An antibody Fv against a toxin from Actinomycetota

The binder covers a surface of this Actinomycetota toxin made of short strands and their adjoining loops, where glutamates and aspartates lie among a few hydrophobic side chains.

Target sequence: MEIRSSARKHGVSDADMRHAVEYAVHEGEIDDDAPWRVLYLGPDTAGNLLEVITVEDDDGDEVVIHAMKMRPKYFPLLARGR

Starting design: VH: QVQLQESGPGLVKPSETLSLTCTVSGFLATSPRLHWVRQAPGKGLEWLGVIDRSEKTDYNTPFTSRLTISVDTSKNQFSLKLSSVTAADTAVYYCARNKLRTIFHWGQGTLVTVSS VL: EIVLTQSPDFQSVTPKEKVTITCRASQSVSNKLHWYQQKPDQSPKLLIKHISKSLSGIPSRFSGSGSGTDFTLTINSLEAEDAATYYCQQNDETPYTFGQGTKLEIK

Modelled complex:
């Protein structure tokens, strides 16, 4: 999984991004205009929930383009997973 | 965690319509890229079709006249209807979902037998 | 329609041996070739996507290679739990297709 420089702008480490994707409790599409974007909601290595967004590049590699602490607007997605 | 579960009758009479539902949990935002895949006993995997977020469908060629795939986003459910079934339609039916652009999440499968 | 032809259809193998399974496409599928494992009475499981990209939790003994029309799945040192049927699959164009499968059994 490749990590783009844009994903690092909120100070989430590469290790924490990989952990949040691997152990995500939610995975889904987030945008009609960019249906290739996937949202992961998952814990960093300390157990704090992150939002991580990936795309698939032309070679089929998953690329992280955004990562930060999970914002409250995503709380409903966790409740619906029940 | 994404989970898929097929449900429906295990026995269908010839000439009738096979009807299955896939219940999906662990993802939201109306992102249904659901595939239906079947496997006749002792045989290989056969892709039946897909429905995307816009409810656009694409069906495998032999099934275009008999197959309907639909979604109910309010229930997080997807359906398969296969009309005019014969014994050749006896199979384990799987619903499956993409992660990015590849099929990654699979249901457990449900056996449907077509018999008098 | 893109036909995927696997070889062999069946192989009886001894643990620790190297196993090679081939998949030939009737036309180029670019890098849109994926490998699935199906153990008896279980659902298929994605092993390798886009020719050679391993998934999290897949043992390192599994690898994929190839290009265009000719692809290979390799199990470098077979283990007993690898007894399964293996399928290649393409999603370059619809209808998406699977190979006919390669069944591996343990001697």
């Amino acid at each position: 999984m490749e990590i783009r420089s844009s994903a690092r702008k909120h100070g989430v480490s590469d290790a924490d991004m990989r952990h949040a994707v691997e152990y995500a409790v939610h995975e889904g599409e987030i945008d009609d205009d960019a249906p290739w974007r996937v949202l992961y909601l998952g814990p960093d290595t300390a157990g704090n929930l992150l939002e991580v967004i990936t795309v698939e590049d032309d070679d089929g590699d998953e690329v992280v383009i955004h990562a930060m602490k999970m914002r409250p607007k995503y709380f409903p997605l966790l409740a619906r997973g029940r | 965690q994404v989970q898929l579960q097929e449900s429906g009758p295990g026995l269908v009479k010839p000439s009738e319509t096979l009807s299955l539902t896939c219940t999906v949990s662990g993802f939201l935002a109306t992102s249904p890229r659901l595939h239906w895949v079947r496997q006749a006993p002792g045989k290989g995997l056969e892709w039946l079709g897909v429905i995307d977020r816009s409810e656009k469908t694409d069906y495998n060629t032999p099934f275009t006249s008999r197959l309907t795939i639909s979604v109910d986003t309010s229930k997080n459910q997807f359906s398969l209807k296969l009309s005019s079934v014969t014994a050749a339609d006896t199979a384990v039916y799987y619903c499956a979902r993409n992660k990015l652009r590849t099929i990654f999440h699979w249901g457990q499968g449900t056996l449907v037998t077509v018999s008098s | 329609e893109i036909v995927l032809t696997q070889s062999p259809d069946f192989q009886s193998v001894t643990p620790k041996e190297k196993v090679t399974i081939t998949c030939r496409a009737s036309q180029s599928v670019s890098n849109k070739l994926h490998w699935y494992q199906q153990k008896p009475d279980q659902s298929p499981k994605l092993l390798i996507k886009h020719i050679s990209k391993s998934l999290s939790g897949i043992p390192s003994r599994f690898s994929g290679s190839g290009s265009g029309t000719d692809f290979t799945l390799t199990i470098n040192s077979l283990e007993a739990e690898d007894a399964a049927t293996y399928y290649c699959q393409q999603n370059d164009e619809t209808p998406y297709t699977f190979g006919q499968g390669t069944k591996l059994e343990i001697k």

All structures, and the direction of every change in binding, are computed predictions that no measurement has confirmed. Binder residues carry H: for the heavy chain or L: for the light chain, and target residues have no prefix. Numbering is sequential along each chain. Each mutant is made from the running best, initially the starting design, and compared with it.

1. The predicted outcome of H:R53→G with H:L100→I is a loss of target engagement. Beforehand, H:R53 in CDR-H2 only grazes E29, while H:L100 in CDR-H3 rests against V38, E56 and E62. The mutant cannot be placed reliably, so neither mutation can be singled out.

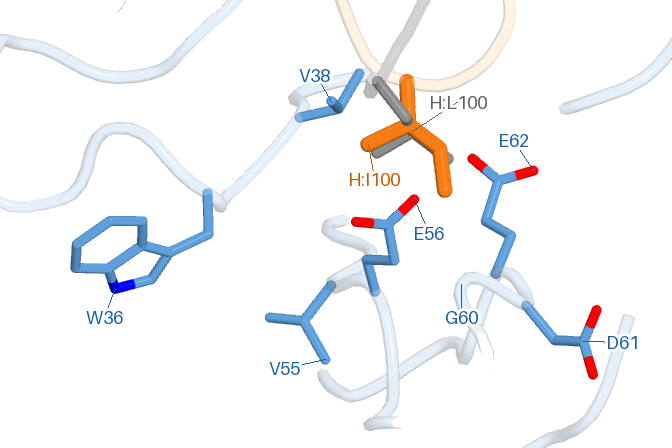
H:L100→I near V38, E56 and E62, with the old side chain gray, the new one orange and target residues blue. These views use one predicted model apiece and draw its polar contacts as dashes; the text counts only contacts that most of the models share.

2. Together, H:S31→N, H:R101→P and L:S54→L are expected to weaken the interaction. H:S31 in CDR-H1 hydrogen-bonds to the E29 backbone, H:R101 in CDR-H3 lies against W36 and forms a salt bridge with E56, and L:S54 in CDR-L2 has no lasting contact. Proline cannot supply that bridge, a plausible cost, although the mutant's pose is uncertain.

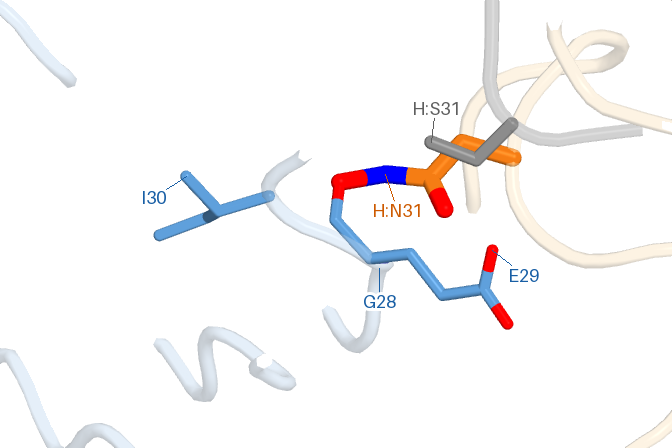
H:S31→N beside G28, E29 and I30.

3. For H:D52→K, H:R53→D and H:K99→R, the computed call is better, and all are carried forward. In CDR-H2, H:K52 gains contact with D32, while H:D53 stays peripheral. In CDR-H3, the lysine's packing against E27 gives way to arginine salt bridges with E27 and E62 and a hydrogen bond to Y40. The pose also shifts, bringing H:T30 to R80 and H:R33 to D32 and P35, so charge pairing may be only part of the explanation.

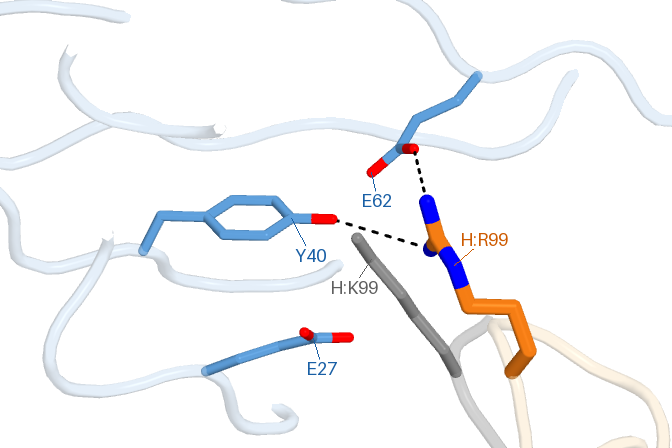
H:K99→R with E27, Y40 and E62.

4. Modelling places H:S31→R below the running best. The serine has no stable contact at this stage, and the mutant lacks a dependable pose, so contacts do not explain the loss. Added positive charge is evidently no guarantee on an acidic surface.

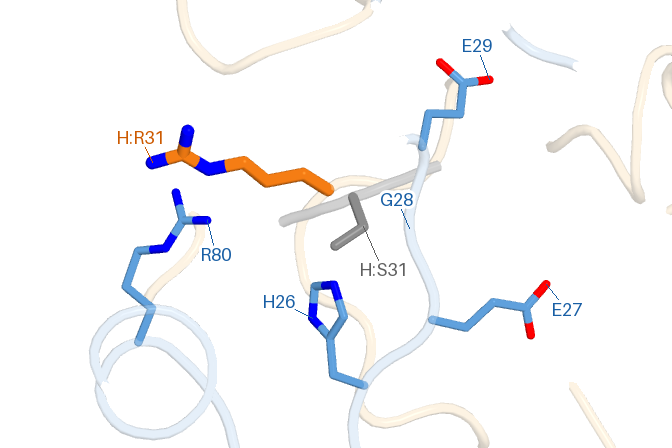
H:S31→R laid onto the earlier pose, near E27, E29 and R80.

5. The predicted outcome of H:K52→T with H:D53→I is an improvement, and both are kept. Threonine preserves packing against D32 and adds a hydrogen bond to it. Isoleucine lies along E29, I30 and D31, where aspartate only brushed the surface, and the H:S54 backbone gains a bond to D32. Closer fit and the removal of a carboxylate from acidic surroundings may both help.

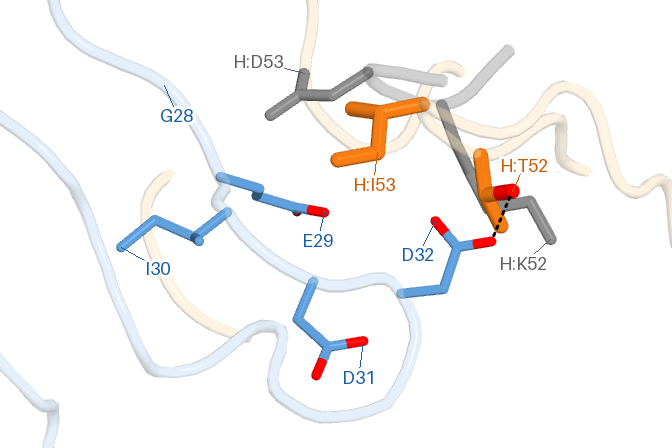
H:D53→I and H:K52→T along the stretch from G28 to D32.

6. The pair H:R33→H and H:S54→N is expected to weaken the interaction. In CDR-H1, histidine still touches P35 but loses the arginine residue's hydrogen bonds to E29 and the D32 backbone. In CDR-H2, asparagine still bonds to D32, though no longer through its backbone. H:I53 also leaves E29, and H:R99 stops packing against E27, suggesting a general loosening.

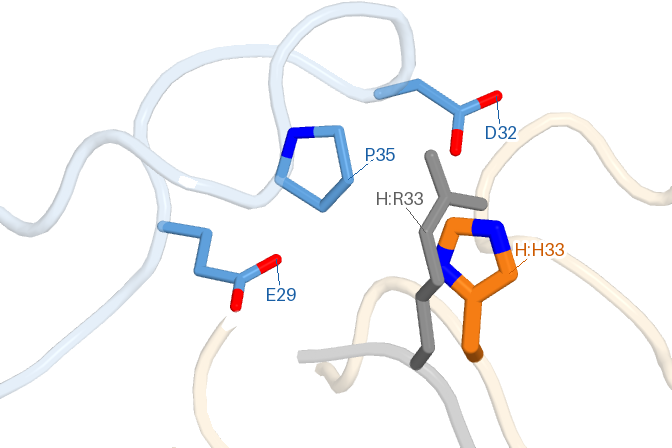
H:R33→H with E29, D32 and P35.

7. For H:R101→L with L:N31→D, the computed call is far worse. Leucine cannot reproduce the arginine's salt bridge to E56 or its hydrogen bonds to the E56 and D57 backbones. L:N31 in CDR-L1 bonds to the D58 backbone, where aspartate would bring like charges together. Either could hurt, but no trustworthy pose emerges.

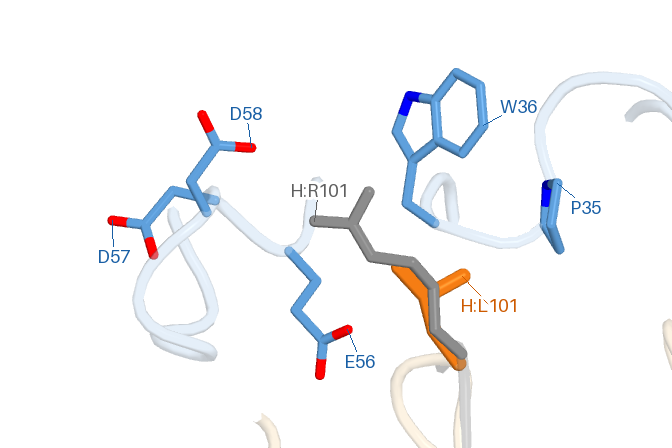
H:R101→L laid onto the earlier pose, near W36, E56 and D57.

8. Modelling places H:F27→N, H:A29→Q and L:K53→H together far below the running best. In CDR-H1, H:F27 leans on V25 and E27, and H:A29 skims R80 and G81. L:K53 in CDR-L2 touches G60 and pairs with D61. The mutant's placement is unresolved, but giving up the phenyl ring or the salt bridge could be costly.

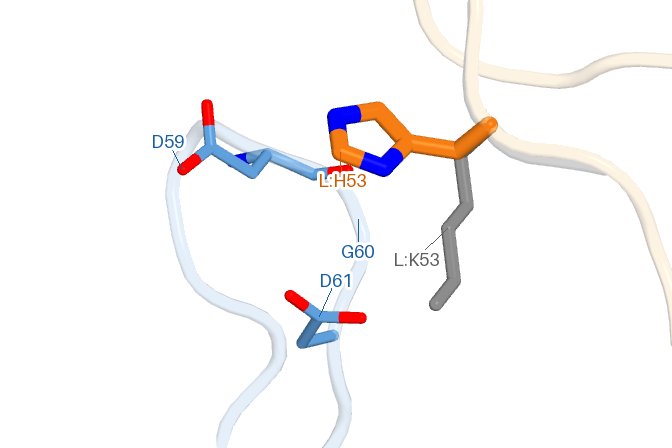
L:K53→H laid onto the earlier pose, beside D59, G60 and D61.

9. The predicted outcome of H:S54→H, H:R99→L and L:K53→Y is a large loss. These replace the serine bonded to D32 and the cations paired with E27, E62 and D61. No reliable pose results, so the loss of partners for these carboxylates is only an inferred cause.

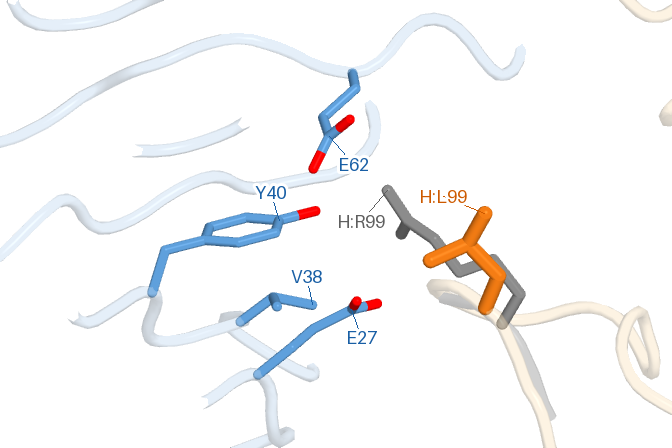
H:R99→L among E27, V38, Y40 and E62.

10. Together, H:L28→F and H:R99→K are expected to strengthen the interaction, and both are carried forward. In CDR-H1, phenylalanine meets V25 whereas leucine met E27, arguably a better hydrophobic match. H:R33 gains packing against E29, and H:F27 leaves E27. Lysine merely grazes E27, so the arginine's salt bridges and its bond to Y40 appear dispensable here.

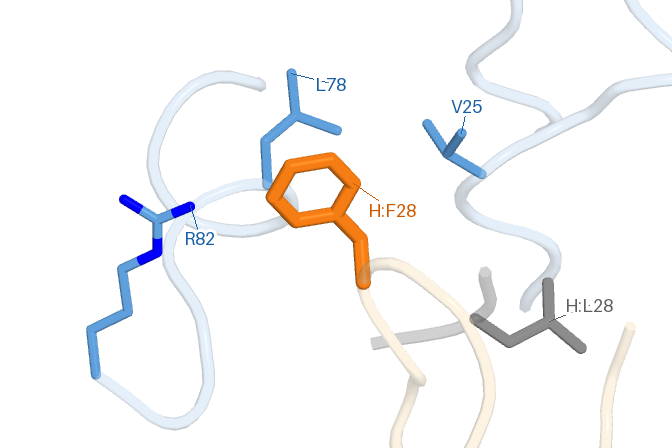
H:L28→F near V25, L78 and R82, with the old binder laid onto the new pose.

11. For H:R101→E, the computed call is worse. Glutamate still lies against W36 and E56, and its backbone bonds to E56, but the salt bridge becomes a close approach of like charges. The bonds to the target backbone also disappear. This lone mutation suggests that packing cannot substitute for arginine's charge and hydrogen-bond donors.

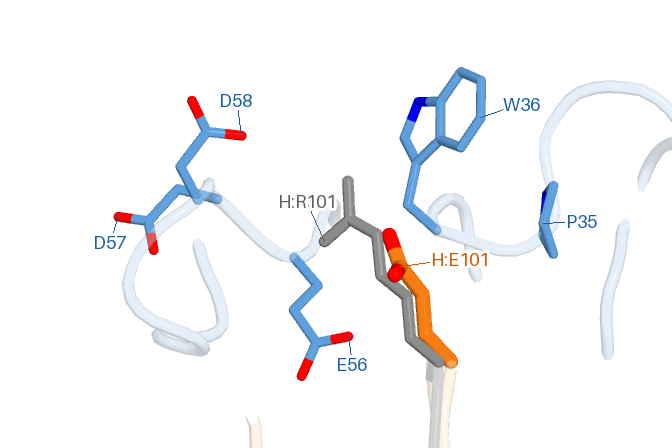
H:R101→E with W36, E56 and D57.

12. Modelling places H:F28→M with H:I53→F below the running best. Methionine contacts E27 in place of V25. H:F53 keeps E29 and I30 but gives up isoleucine's contacts with D31 and D32, including the bond from its backbone. The ring may follow this loop less closely, though either mutation could be responsible.

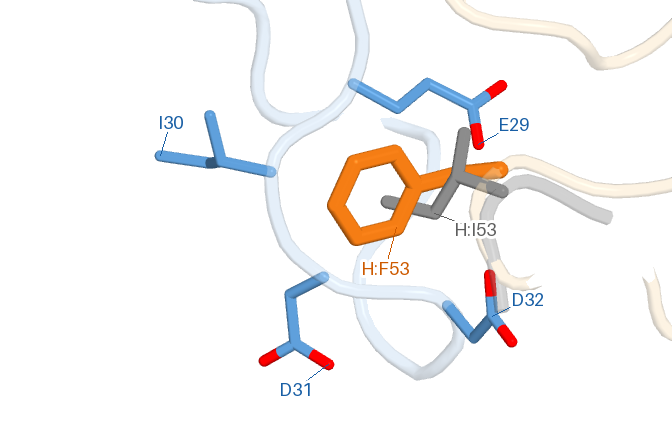
H:I53→F along E29, I30, D31 and D32.

13. The predicted outcome of H:S31→W, H:S54→Y and H:K56→Y is a large loss. Beforehand, H:S31 is just within reach of R80, H:K56 in CDR-H2 skims D32, and H:S54 bonds to D32 through backbone and side chain. Bulky rings may crowd these loops, but there is no credible pose to show it.

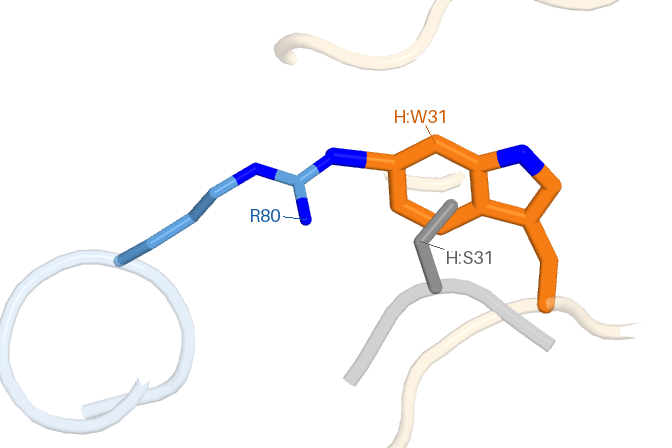
H:S31→W near R80.

14. The combination of H:F28→L, H:T30→N and H:I53→R is expected to weaken the interaction. H:L28 meets L77 and R80 instead of V25, and H:N30 in CDR-H1 remains marginal. Arginine touches I30 and bonds to its backbone but lacks isoleucine's coverage from E29 to D32, while H:T52 stops packing against D32. That narrower contact may contribute.

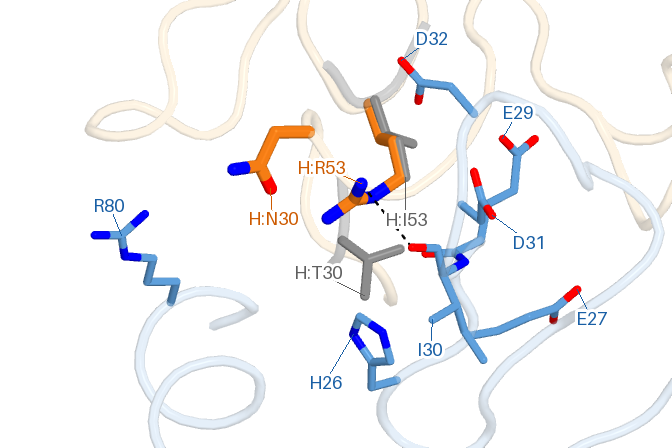
H:I53→R and H:T30→N with E27, E29, I30, D32 and R80.

15. For H:P32→H, the computed call is far better, and the mutation is kept. Proline at this CDR-H1 position has no persistent contact, whereas histidine settles against E27 and E29. The flanking H:S31 and H:R33 backbones gain hydrogen bonds to E29, although H:F27 leaves V25. The gain probably combines new packing with a loop freed from proline's constraint.

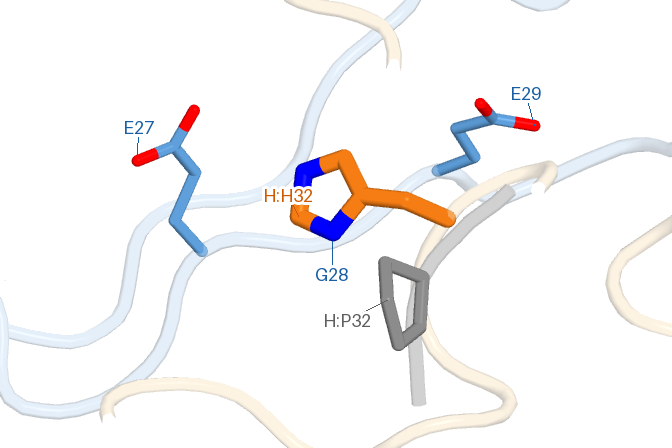
H:P32→H beside E27, G28 and E29.

16. Modelling places H:R33→P below the running best. Proline touches E29 but, lacking both charge and an amide hydrogen, forms neither the salt bridge nor the backbone bond to it. Contacts with D32 and P35 go too, and H:T52, H:I53 and H:R101 lose interactions. New contacts from H:T30 to R80 and from H:H32 to E27 and G28 apparently do not compensate.

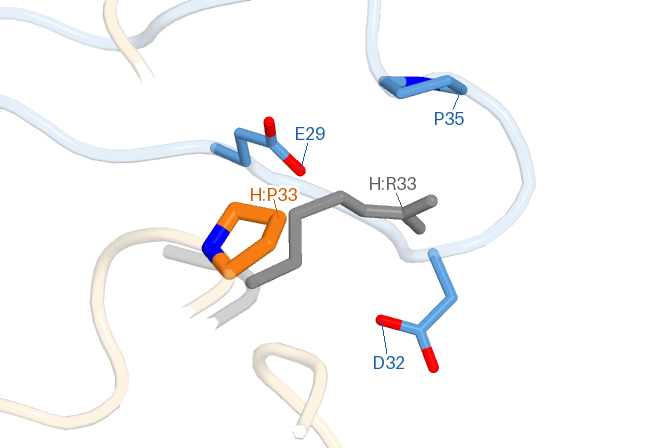
H:R33→P with E29, D32 and P35.

The overall best is mutant 15, which has a confidently modelled interface and is predicted to bind far better than the start. Its net mutations are H:L28→F, H:P32→H, H:D52→T and H:R53→I.

Final design: VH: QVQLQESGPGLVKPSETLSLTCTVSGFFATSHRLHWVRQAPGKGLEWLGVITISEKTDYNTPFTSRLTISVDTSKNQFSLKLSSVTAADTAVYYCARNKLRTIFHWGQGTLVTVSS VL: EIVLTQSPDFQSVTPKEKVTITCRASQSVSNKLHWYQQKPDQSPKLLIKHISKSLSGIPSRFSGSGSGTDFTLTINSLEAEDAATYYCQQNDETPYTFGQGTKLEIK

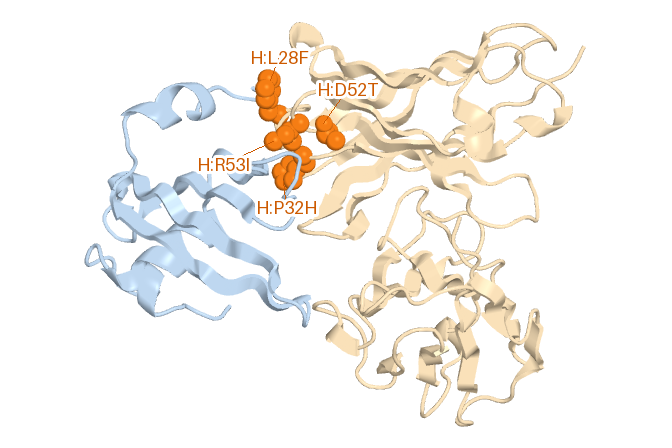
The final complex, with the target pale blue, the binder pale orange and side chains that differ from the start as orange spheres.

The predictions favor a binder that follows the target closely from E27 to D32 and places cations at particular carboxylates. Single mutations give the clearest support: histidine at H:32 against E27 and E29, arginine at H:33 for E29, D32 and P35, and arginine at H:101 for W36 and E56. Combined mutations suggest small hydroxyl residues at H:52 and H:54 for D32, a branched aliphatic residue at H:53, phenylalanine at H:28 (against G81 in the final model), leucine at H:100 by V38, a neutral amide at L:31 and lysine at L:53 for D61. The salt bridges from H:R97 to E27 and from framework L:K49 to E56 also carry the interface but are untested.

The predictions disfavor proline at H:32 or H:33, an acid facing E56, and larger replacements for serine at H:31 or, less certainly, H:54. They also caution against adding arginine simply because the target is acidic, since packing and backbone hydrogen bonds appear to matter alongside charge.